Designing a nanobody against a Sulfurimonas malate dehydrogenase

The target was malate dehydrogenase from an unclassified Sulfurimonas, or possibly one domain of it. The binding site lay mostly on beta strands, with smaller contributions from loops and a helix, and it mixed charged and hydrophobic side chains.

Target sequence: MAAKKPIIDFSNKSISYKEKNCVHQVLRLHPQQMTVDINILENGVKKGILKLPFAHLPKEIKKLVKPN

Starting nanobody (VHH) sequence: QVQLVESGGGLVQAGGSLRLSCAASGRTISTYAMAWFRQAPGKEREFVAAVSWPGLTNYADSVKGRFTISRDNAKNTVFLQMNSLKPEDTAVYYCAASRKDGYSDYEGLYDYWGQGTQVTVSS

Computed backbone of the complex, before any changes:
């Protein structure tokens, strides 16, 4: 039986990157699934949420959100 | 270079069920994020459900518990099982695919789209 891993909130850390003409702002890491929730902004307007495997974040972003 | 064709739409009474299919051709979709969106007359297209490569799913609150998205990689097909249908589910349903393995409720991140299938739920 594996212990449940708590969600790690990054929404106030200003961790973002650009992809497909959108700003990708990291919101949360879900360590149980190893996925991240990402706020998608286009021209400063929130467009939606992207759920992405942690492994597919840019290398420099992974270093900032890596669970300990 | 991926073509998506939806099928299974039609007229159904409230409380009924329908199963939509989205057949993909051109490339295998086993590593794609797949989603269903819908657009009712006079409304913006809205997110319904998504499934990603690891098998993670997400649903709009309005369909959670009633709709189930699934994927059959052997058939290169995605399904949307719609149960307990309501008149407000009436819409054209679109299948969408993203080359990336993440999924989103933002339609702008999807690269390929089908032409849609009409679902009409009568009271």
């Amino acid at each position: 039986m594996a212990a449940k891993k708590p969600i790690i909130d990054f929404s106030n850390k200003s961790i973002s990157y650009k992809e497909k003409n959108c700003v990708h702002q990291v919101l949360r890491l879900h360590p149980q699934q190893m996925t991240v929730d990402i706020n998608i902004l286009e021209n400063g307007v929130k467009k939606g949420i992207l759920k992405l495997p942690f492994a597919h974040l840019p290398k420099e972003i992974k270093k900032l959100v890596k669970p300990n | 270079q991926v073509q998506l064709v939806e099928s299974g739409g039609g007229l159904v009474q409230a409380g009924g069920s329908l199963r939509l299919s989205c057949a993909a051709s051109g490339r295998t979709i086993s590593t794609y994020a797949m989603a269903w969106f819908r657009q009712a007359p006079g409304k913006e297209r809205e997110f319904v459900a998504a499934v990603s490569w690891p098998g993670l799913t997400n649903y709009a609150d309005s369909v959670k518990g009633r709709f189930t998205i699934s994927r059959d990689n052997a058939k290169n097909t995605v399904f949307l099982q719609m149960n307990s249908l309501k008149p407000e589910d009436t819409a054209v349903y679109y299948c969408a695919a993203s080359r990336k393995d993440g999924y989103s409720d933002y339609e702008g991140l999807y690269d390929y789209w089908g032409q849609g299938t009409q679902v009409t739920v009568s009271s």

All structures and binding outcomes here were predicted by computer, not measured. Residues are numbered sequentially along each chain, not by an antibody scheme.

The starting binder met the target through its CDR3 loop. Binder Tyr103, Ser104 and Asp105 hydrogen-bonded to the target backbone at Ile49 and Lys51, while binder Tyr106 and Leu109 rested against target Ile40. Binder Asp101 touched target His56, and binder Lys100 and Asp111 formed salt bridges with target Glu19 and Lys20, respectively. Each step made one mutation in the parent sequence, meaning the best binder up to that point.

Step 1. The modeled complex suggested that Pro54Tyr did not change binding relative to the parent sequence. In CDR2, the proline had made no lasting contact with the target, whereas the tyrosine reached target Pro53. Aromatic rings often sit well against proline, but this added contact brought no evident benefit, and the mutation was not kept.

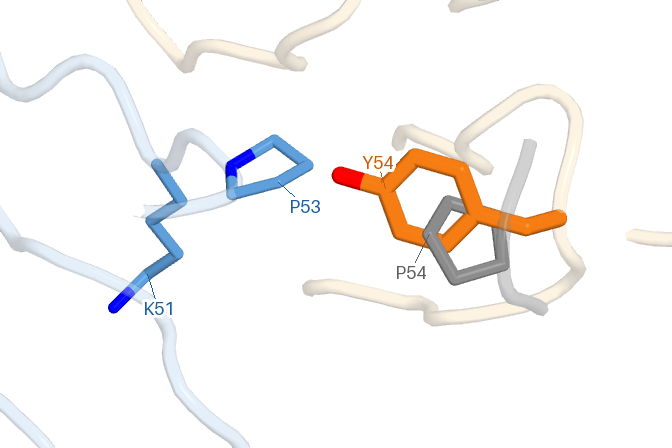
Pro54Tyr beside target Lys51 and Pro53, with the old side chain in gray, the new one in orange and target residues in blue. Dashes in these pictures mark polar contacts in a single prediction; the text goes by what most predictions agree on, which may be fewer bonds.

Step 2. Once Asp105Glu was made, the binder was predicted to grip the target more loosely than the parent sequence did. The CDR3 aspartate had made two hydrogen bonds to the backbone of target Ile49, one from its own backbone. The glutamate could not be placed reliably, though its extra methylene plausibly spoiled a closely spaced arrangement. Asp105 stayed.

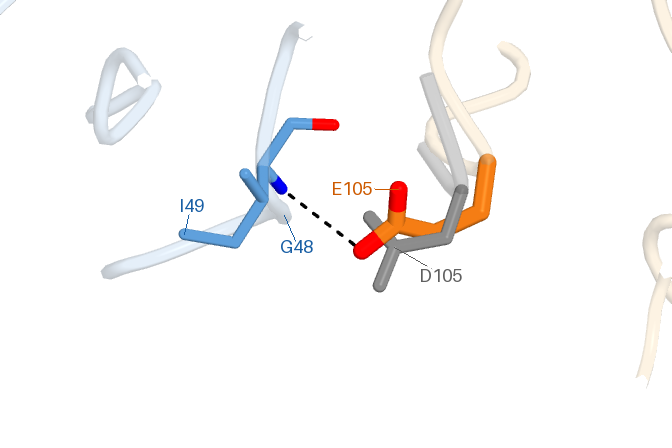
Asp105Glu with target Gly48 and Ile49.

Step 3. For the Lys100Asp variant, predicted affinity stayed level with that of the parent sequence. Reversing this CDR3 charge replaced the salt bridge to target Glu19 with a close approach of like charges. However, the aspartate paired with target Lys20, which also gained a hydrogen bond from binder Ser98. Gains and losses may have canceled, and Lys100 was retained.

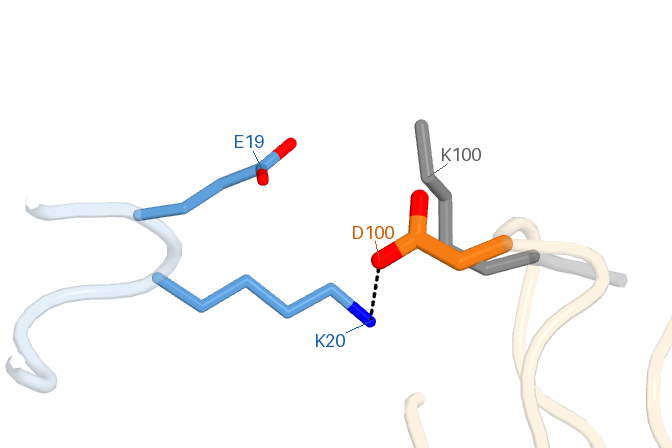
Lys100Asp near target Glu19 and Lys20.

Step 4. Modeling indicated that Ser104Met loosened binding compared with the parent sequence. This CDR3 serine had hydrogen-bonded to the backbone of target Ile49 and nestled against target Leu50. No dependable structure emerged for methionine, which lacks a hydroxyl and may have been too large so near the target strand. The mutation was dropped.

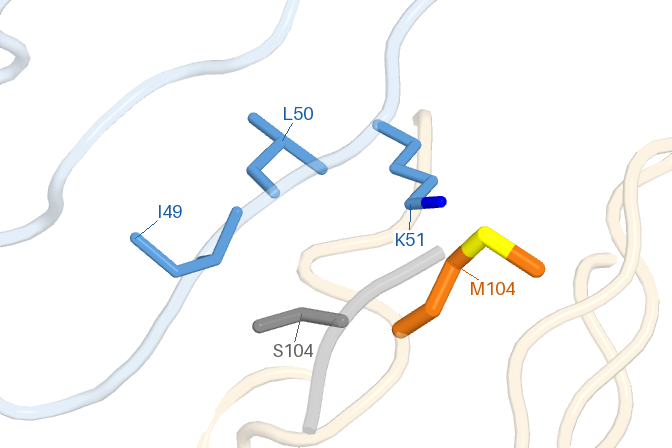
Ser104Met alongside target Ile49, Leu50 and Lys51.

Step 5. With Gly102Asp in place, the binder was expected to hold the target less tightly than the parent sequence did. The glycine, in CDR3, had only grazed the target stretch from Leu50 to Pro53. The aspartate's position was uncertain, but a charged side chain may have crowded this largely nonpolar surface or restricted a bend that glycine allowed. Gly102 remained.

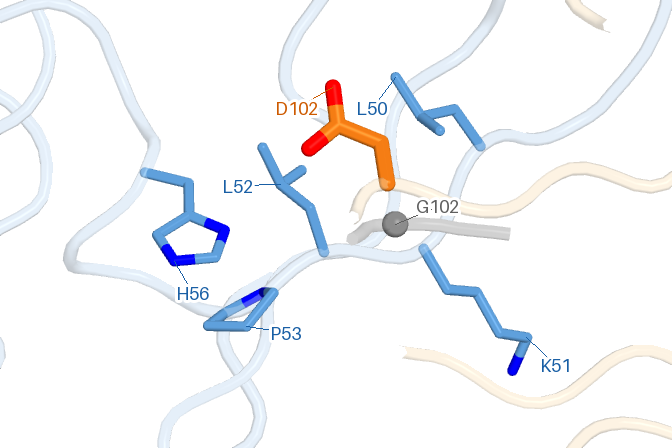
Gly102Asp with target Leu50, Lys51, Leu52, Pro53 and His56.

Step 6. For Leu109Glu, computed affinity rose above that of the parent sequence. The CDR3 leucine had lain against target Ile40 and Leu50. Glutamate kept the Ile40 contact and added a hydrogen bond to target His24 and a backbone hydrogen bond with target Lys20. Elsewhere, binder Lys100 settled against target Leu52, and binder Tyr106 lost its hydrogen bond to target Glu42. Glutamate probably suited this border between polar and nonpolar surfaces, offering both methylenes and a carboxylate. The mutation was carried forward.

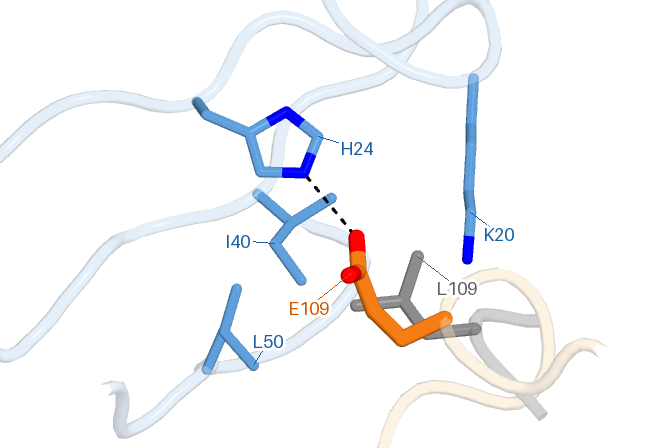
Leu109Glu among target Lys20, His24, Ile40 and Leu50.

Step 7. The modeled complex suggested that Ser98Asp left binding about where the parent sequence had it. The CDR3 serine had no consistent target partner. Aspartate formed a salt bridge with target Lys20, and binder Glu109 gained packing against target His24. Exposed salt bridges often barely repay the cost of displacing water, which may have applied here. The parent sequence was unchanged.

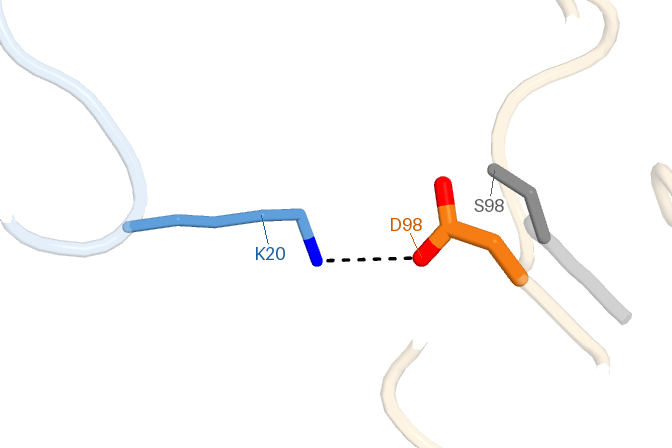
Ser98Asp beside target Lys20.

Step 8. Once Lys100Ser was made, the binder was predicted to grip about as tightly as the parent sequence did. Lysine had paired with target Glu19 and leaned on target Leu52, whereas serine only brushed Leu52. As with aspartate at this position, losing the Glu19 salt bridge seemed to cost little overall. Lys100 was left in place.

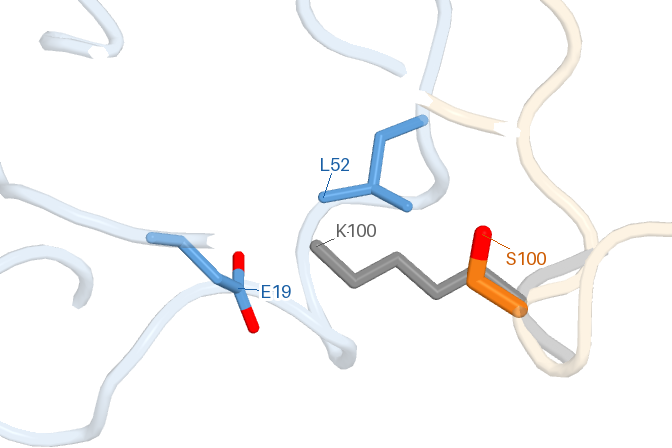
Lys100Ser with target Glu19 and Leu52.

Step 9. For the Trp53Ser variant, predicted affinity rose far above that of the parent sequence. Neither residue at this CDR2 position made a stable contact with the target. Binder Glu109 gained packing against target Leu50, while binder Lys100 and Asp101 lost theirs against target Leu52 and His56, respectively. These shifts did not explain so large a gain, although removing a bulky ring may have let CDR3 settle differently. The mutation was kept.

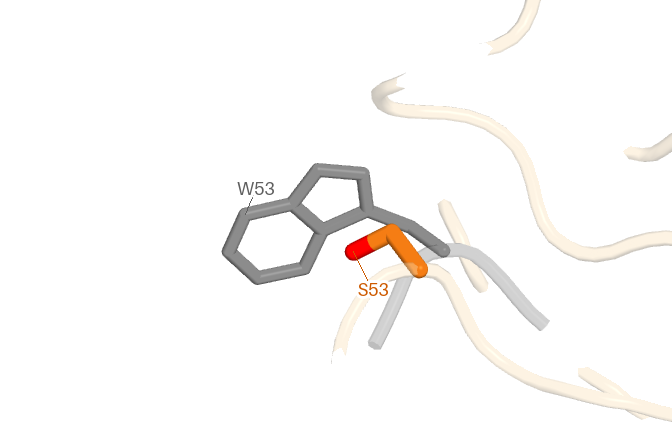
Trp53Ser, with no target residue near enough to be drawn.

Step 10. The model indicated that Tyr106Arg greatly loosened binding versus the parent sequence. The CDR3 tyrosine had rested on target Ile40 and Lys47, and the arginine could not be positioned with confidence. A likely reading was that the mutation removed a broad packing surface and brought a positive charge near the target lysine. Tyr106 stayed.

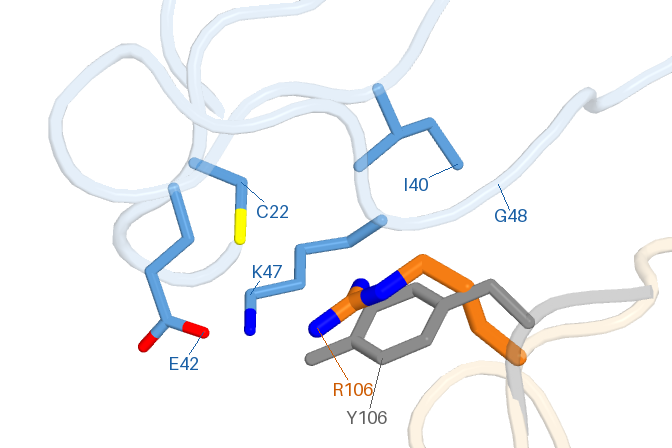
Tyr106Arg among target Cys22, Ile40, Glu42, Lys47 and Gly48.

Step 11. After Lys100Phe, the binder was expected to grip more loosely than the parent sequence did. Lysine had bridged to target Glu19 and by now lay against target His56, whereas phenylalanine lay against target Leu50. Binder Glu109 lost its own Leu50 contact, although binder Asp101 regained packing with target His56 and binder Asp105 gained a backbone bond with target Ile49. Since aspartate and serine had been tolerated, the hydrophobic ring was a likelier cause than the missing salt bridge. The mutation was discarded.

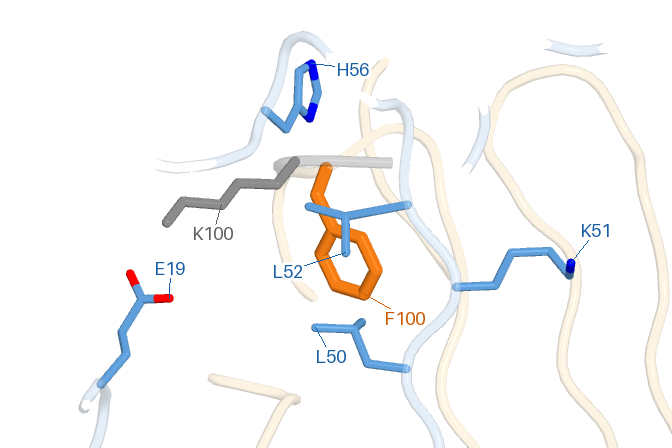
Lys100Phe with target Glu19, Leu50, Lys51, Leu52 and His56.

Step 12. For Ser104Ile, computed affinity fell far below that of the parent sequence. Serine had still been bonded to the backbone of target Ile49 and touching target Leu50, while isoleucine had no trustworthy placement. Like methionine, it exchanged a hydroxyl for nonpolar bulk, which the neighboring target leucine apparently did not reward. Ser104 was retained.

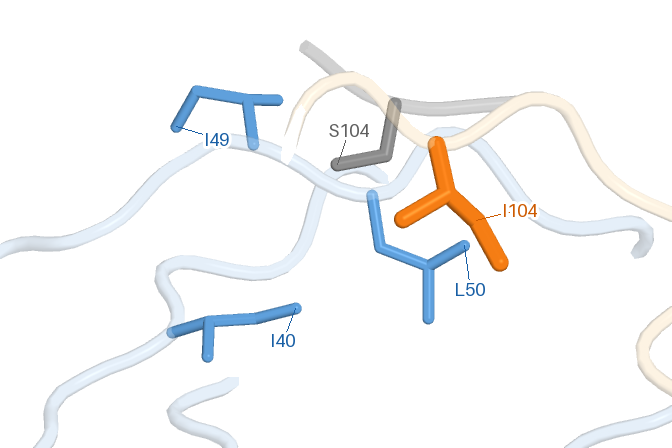
Ser104Ile near target Ile40, Ile49 and Leu50.

Step 13. The modeled complex suggested that Ser98Asp tightened binding relative to the parent sequence, which now carried Trp53Ser. Again, a serine without a regular partner became an aspartate paired with target Lys20. The same mutation had been neutral in step 7, and the two backgrounds differed only at binder position 53. Its value thus appeared to depend on that CDR2 residue, in a way the contacts did not explain. This time it was carried forward.

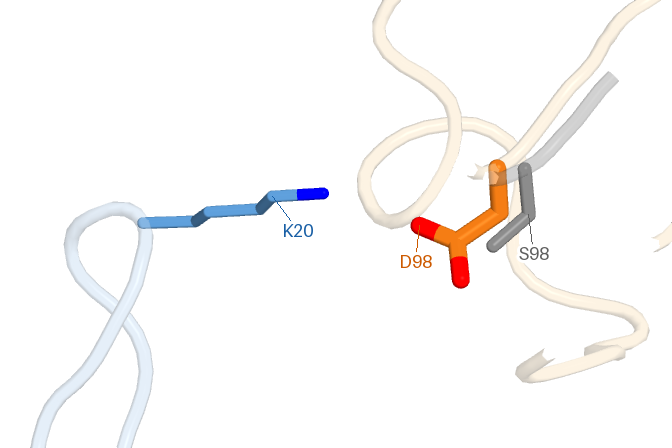
Ser98Asp next to target Lys20.

Step 14. Once Tyr103Leu was made, the binder was predicted to grip more tightly than the parent sequence did. This CDR3 position kept its backbone-to-backbone hydrogen bond with target Lys51 but no longer packed against that residue, and binder Glu109 lost contact with target Leu50. Lost contacts could not account for the gain, but a smaller side chain may have eased the pairing of the backbones. Leu103 joined the parent sequence.

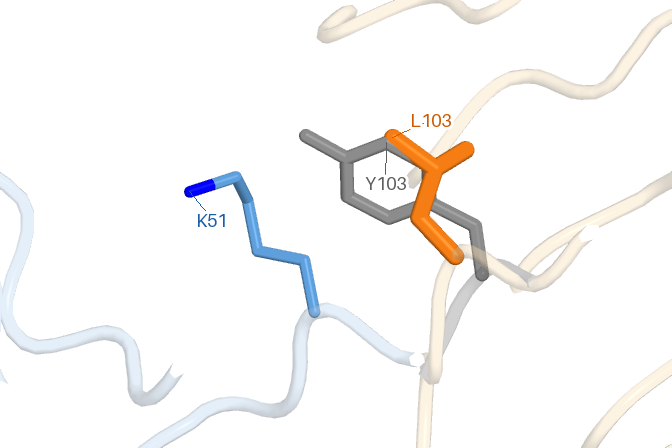
Tyr103Leu beside target Lys51.

Step 15. For the Tyr106Asn variant, predicted affinity fell steeply from that of the parent sequence. Tyrosine had by now covered target Cys22, Ile40 and Lys47, and asparagine reached only the last two. Binder Lys100 and Asp101 also lost packing against target His56 and Pro53, respectively. Together with the arginine result, this implied that the patch favored a broad aromatic ring over a polar replacement, long or short. Tyr106 remained.

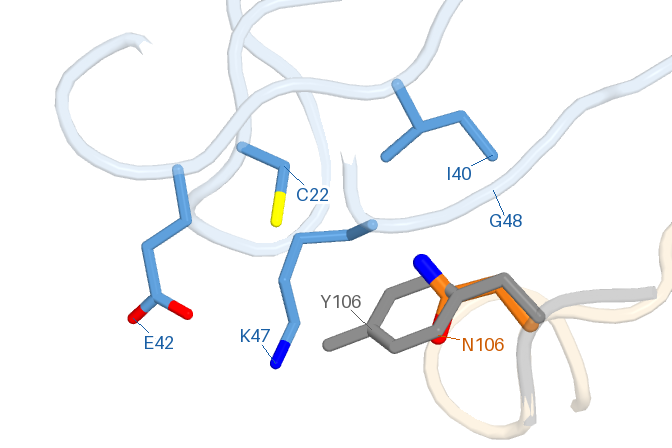
Tyr106Asn with target Cys22, Ile40, Glu42, Lys47 and Gly48.

Step 16. Modeling suggested that Lys100Arg made no real difference to binding versus the parent sequence. Arginine preserved the salt bridge to target Glu19 and a backbone hydrogen bond with target His56, but not lysine's packing against that histidine. Binder Asp98 also lost its salt bridge to target Lys20, a caution against equating any single contact with an outcome. The mutation was not adopted.

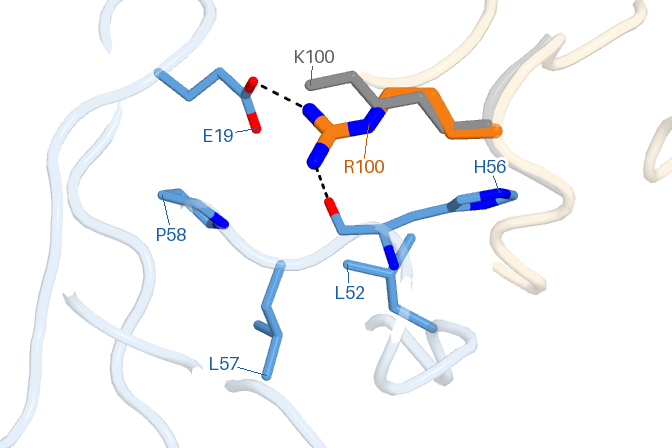
Lys100Arg near target Glu19, Leu52, His56, Leu57 and Pro58.

Step 17. With Ser104Val in place, the binder was expected to hold the target far more loosely than the parent sequence did. Valine could not be modeled reliably where serine had touched target Leu50 and bonded to the backbone of target Ile49. Even this modest enlargement was poorly tolerated, so the three replacements together pointed to a need for the hydroxyl, small size or both. Ser104 stayed.

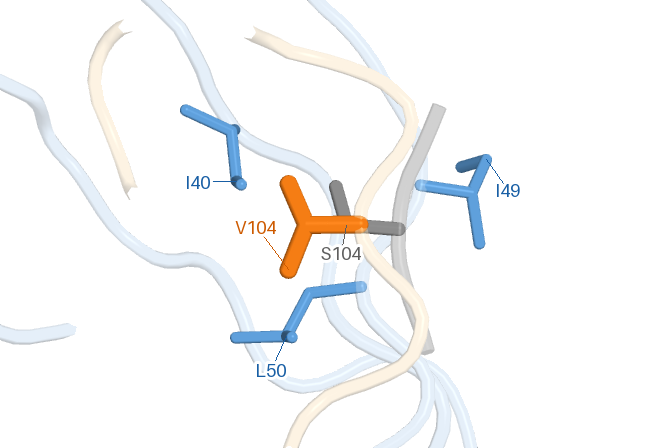
Ser104Val alongside target Ile40, Ile49 and Leu50.

Step 18. For Leu103Trp, computed affinity fell relative to the parent sequence. Tryptophan kept leucine's backbone bond with target Lys51 and added packing against target Thr35 and Lys51. Binder Glu109 regained target Leu50, but binder Tyr106 lost target Cys22. Leucine had now outperformed two aromatic residues, suggesting that a large ring here disturbed the loop's fit despite touching more of the target. Leu103 was retained.

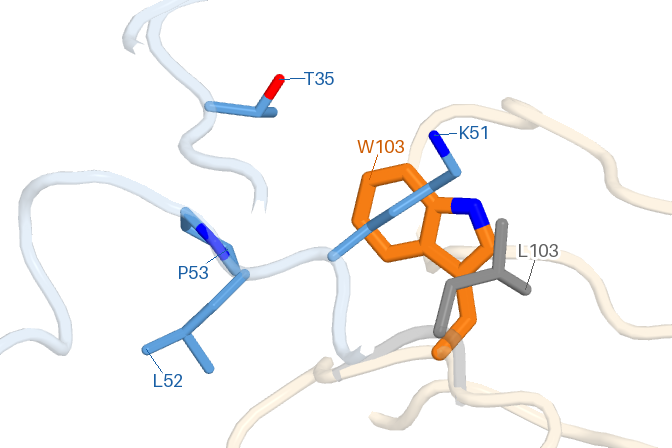
Leu103Trp with target Thr35, Lys51, Leu52 and Pro53.

The best design overall was Trp53Ser + Ser98Asp + Tyr103Leu + Leu109Glu. It was predicted to bind far better than the starting nanobody, and its interface was modeled with confidence.

Final sequence: QVQLVESGGGLVQAGGSLRLSCAASGRTISTYAMAWFRQAPGKEREFVAAVSSPGLTNYADSVKGRFTISRDNAKNTVFLQMNSLKPEDTAVYYCAADRKDGLSDYEGEYDYWGQGTQVTVSS

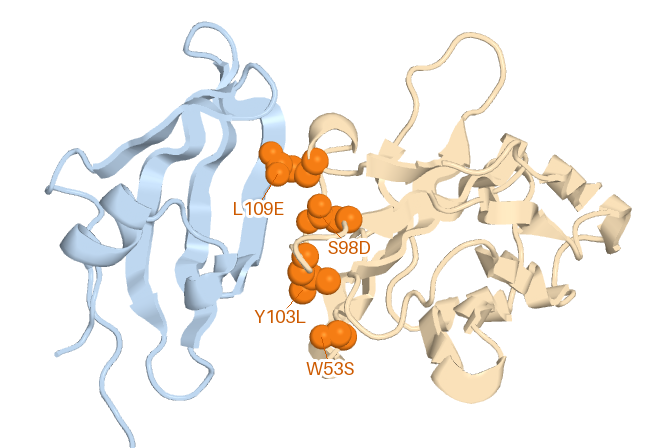
The whole final complex, with the target in pale blue, the binder in pale orange and the side chains that differ from the start as orange spheres.

Taken together, the predictions favored a CDR3 that lay closely along the target strand from Ile49 to Lys51. In the binder, that meant glycine at 102, leucine in preference to an aromatic residue at 103, a small hydroxyl-bearing serine at 104 and a short aspartate at 105. Beside them, the ring of binder Tyr106 covered target Cys22, Ile40 and Lys47.

Around this core, the predictions favored acidic side chains. Binder Glu109 engaged target Lys20, His24 and Ile40, and binder Asp98 and Asp111 both paired with target Lys20. Away from the contact surface, serine was strongly preferred to tryptophan at binder position 53, and Asp98 helped only once that serine was present. Binder position 100 accepted polar residues of either charge or none.

The changes to avoid, by predicted binding, were above all larger nonpolar side chains at binder position 104 and loss of the ring at 106. Aspartate at 102, glutamate at 105 and bulky aromatic residues at 100 or 103 were also disfavored.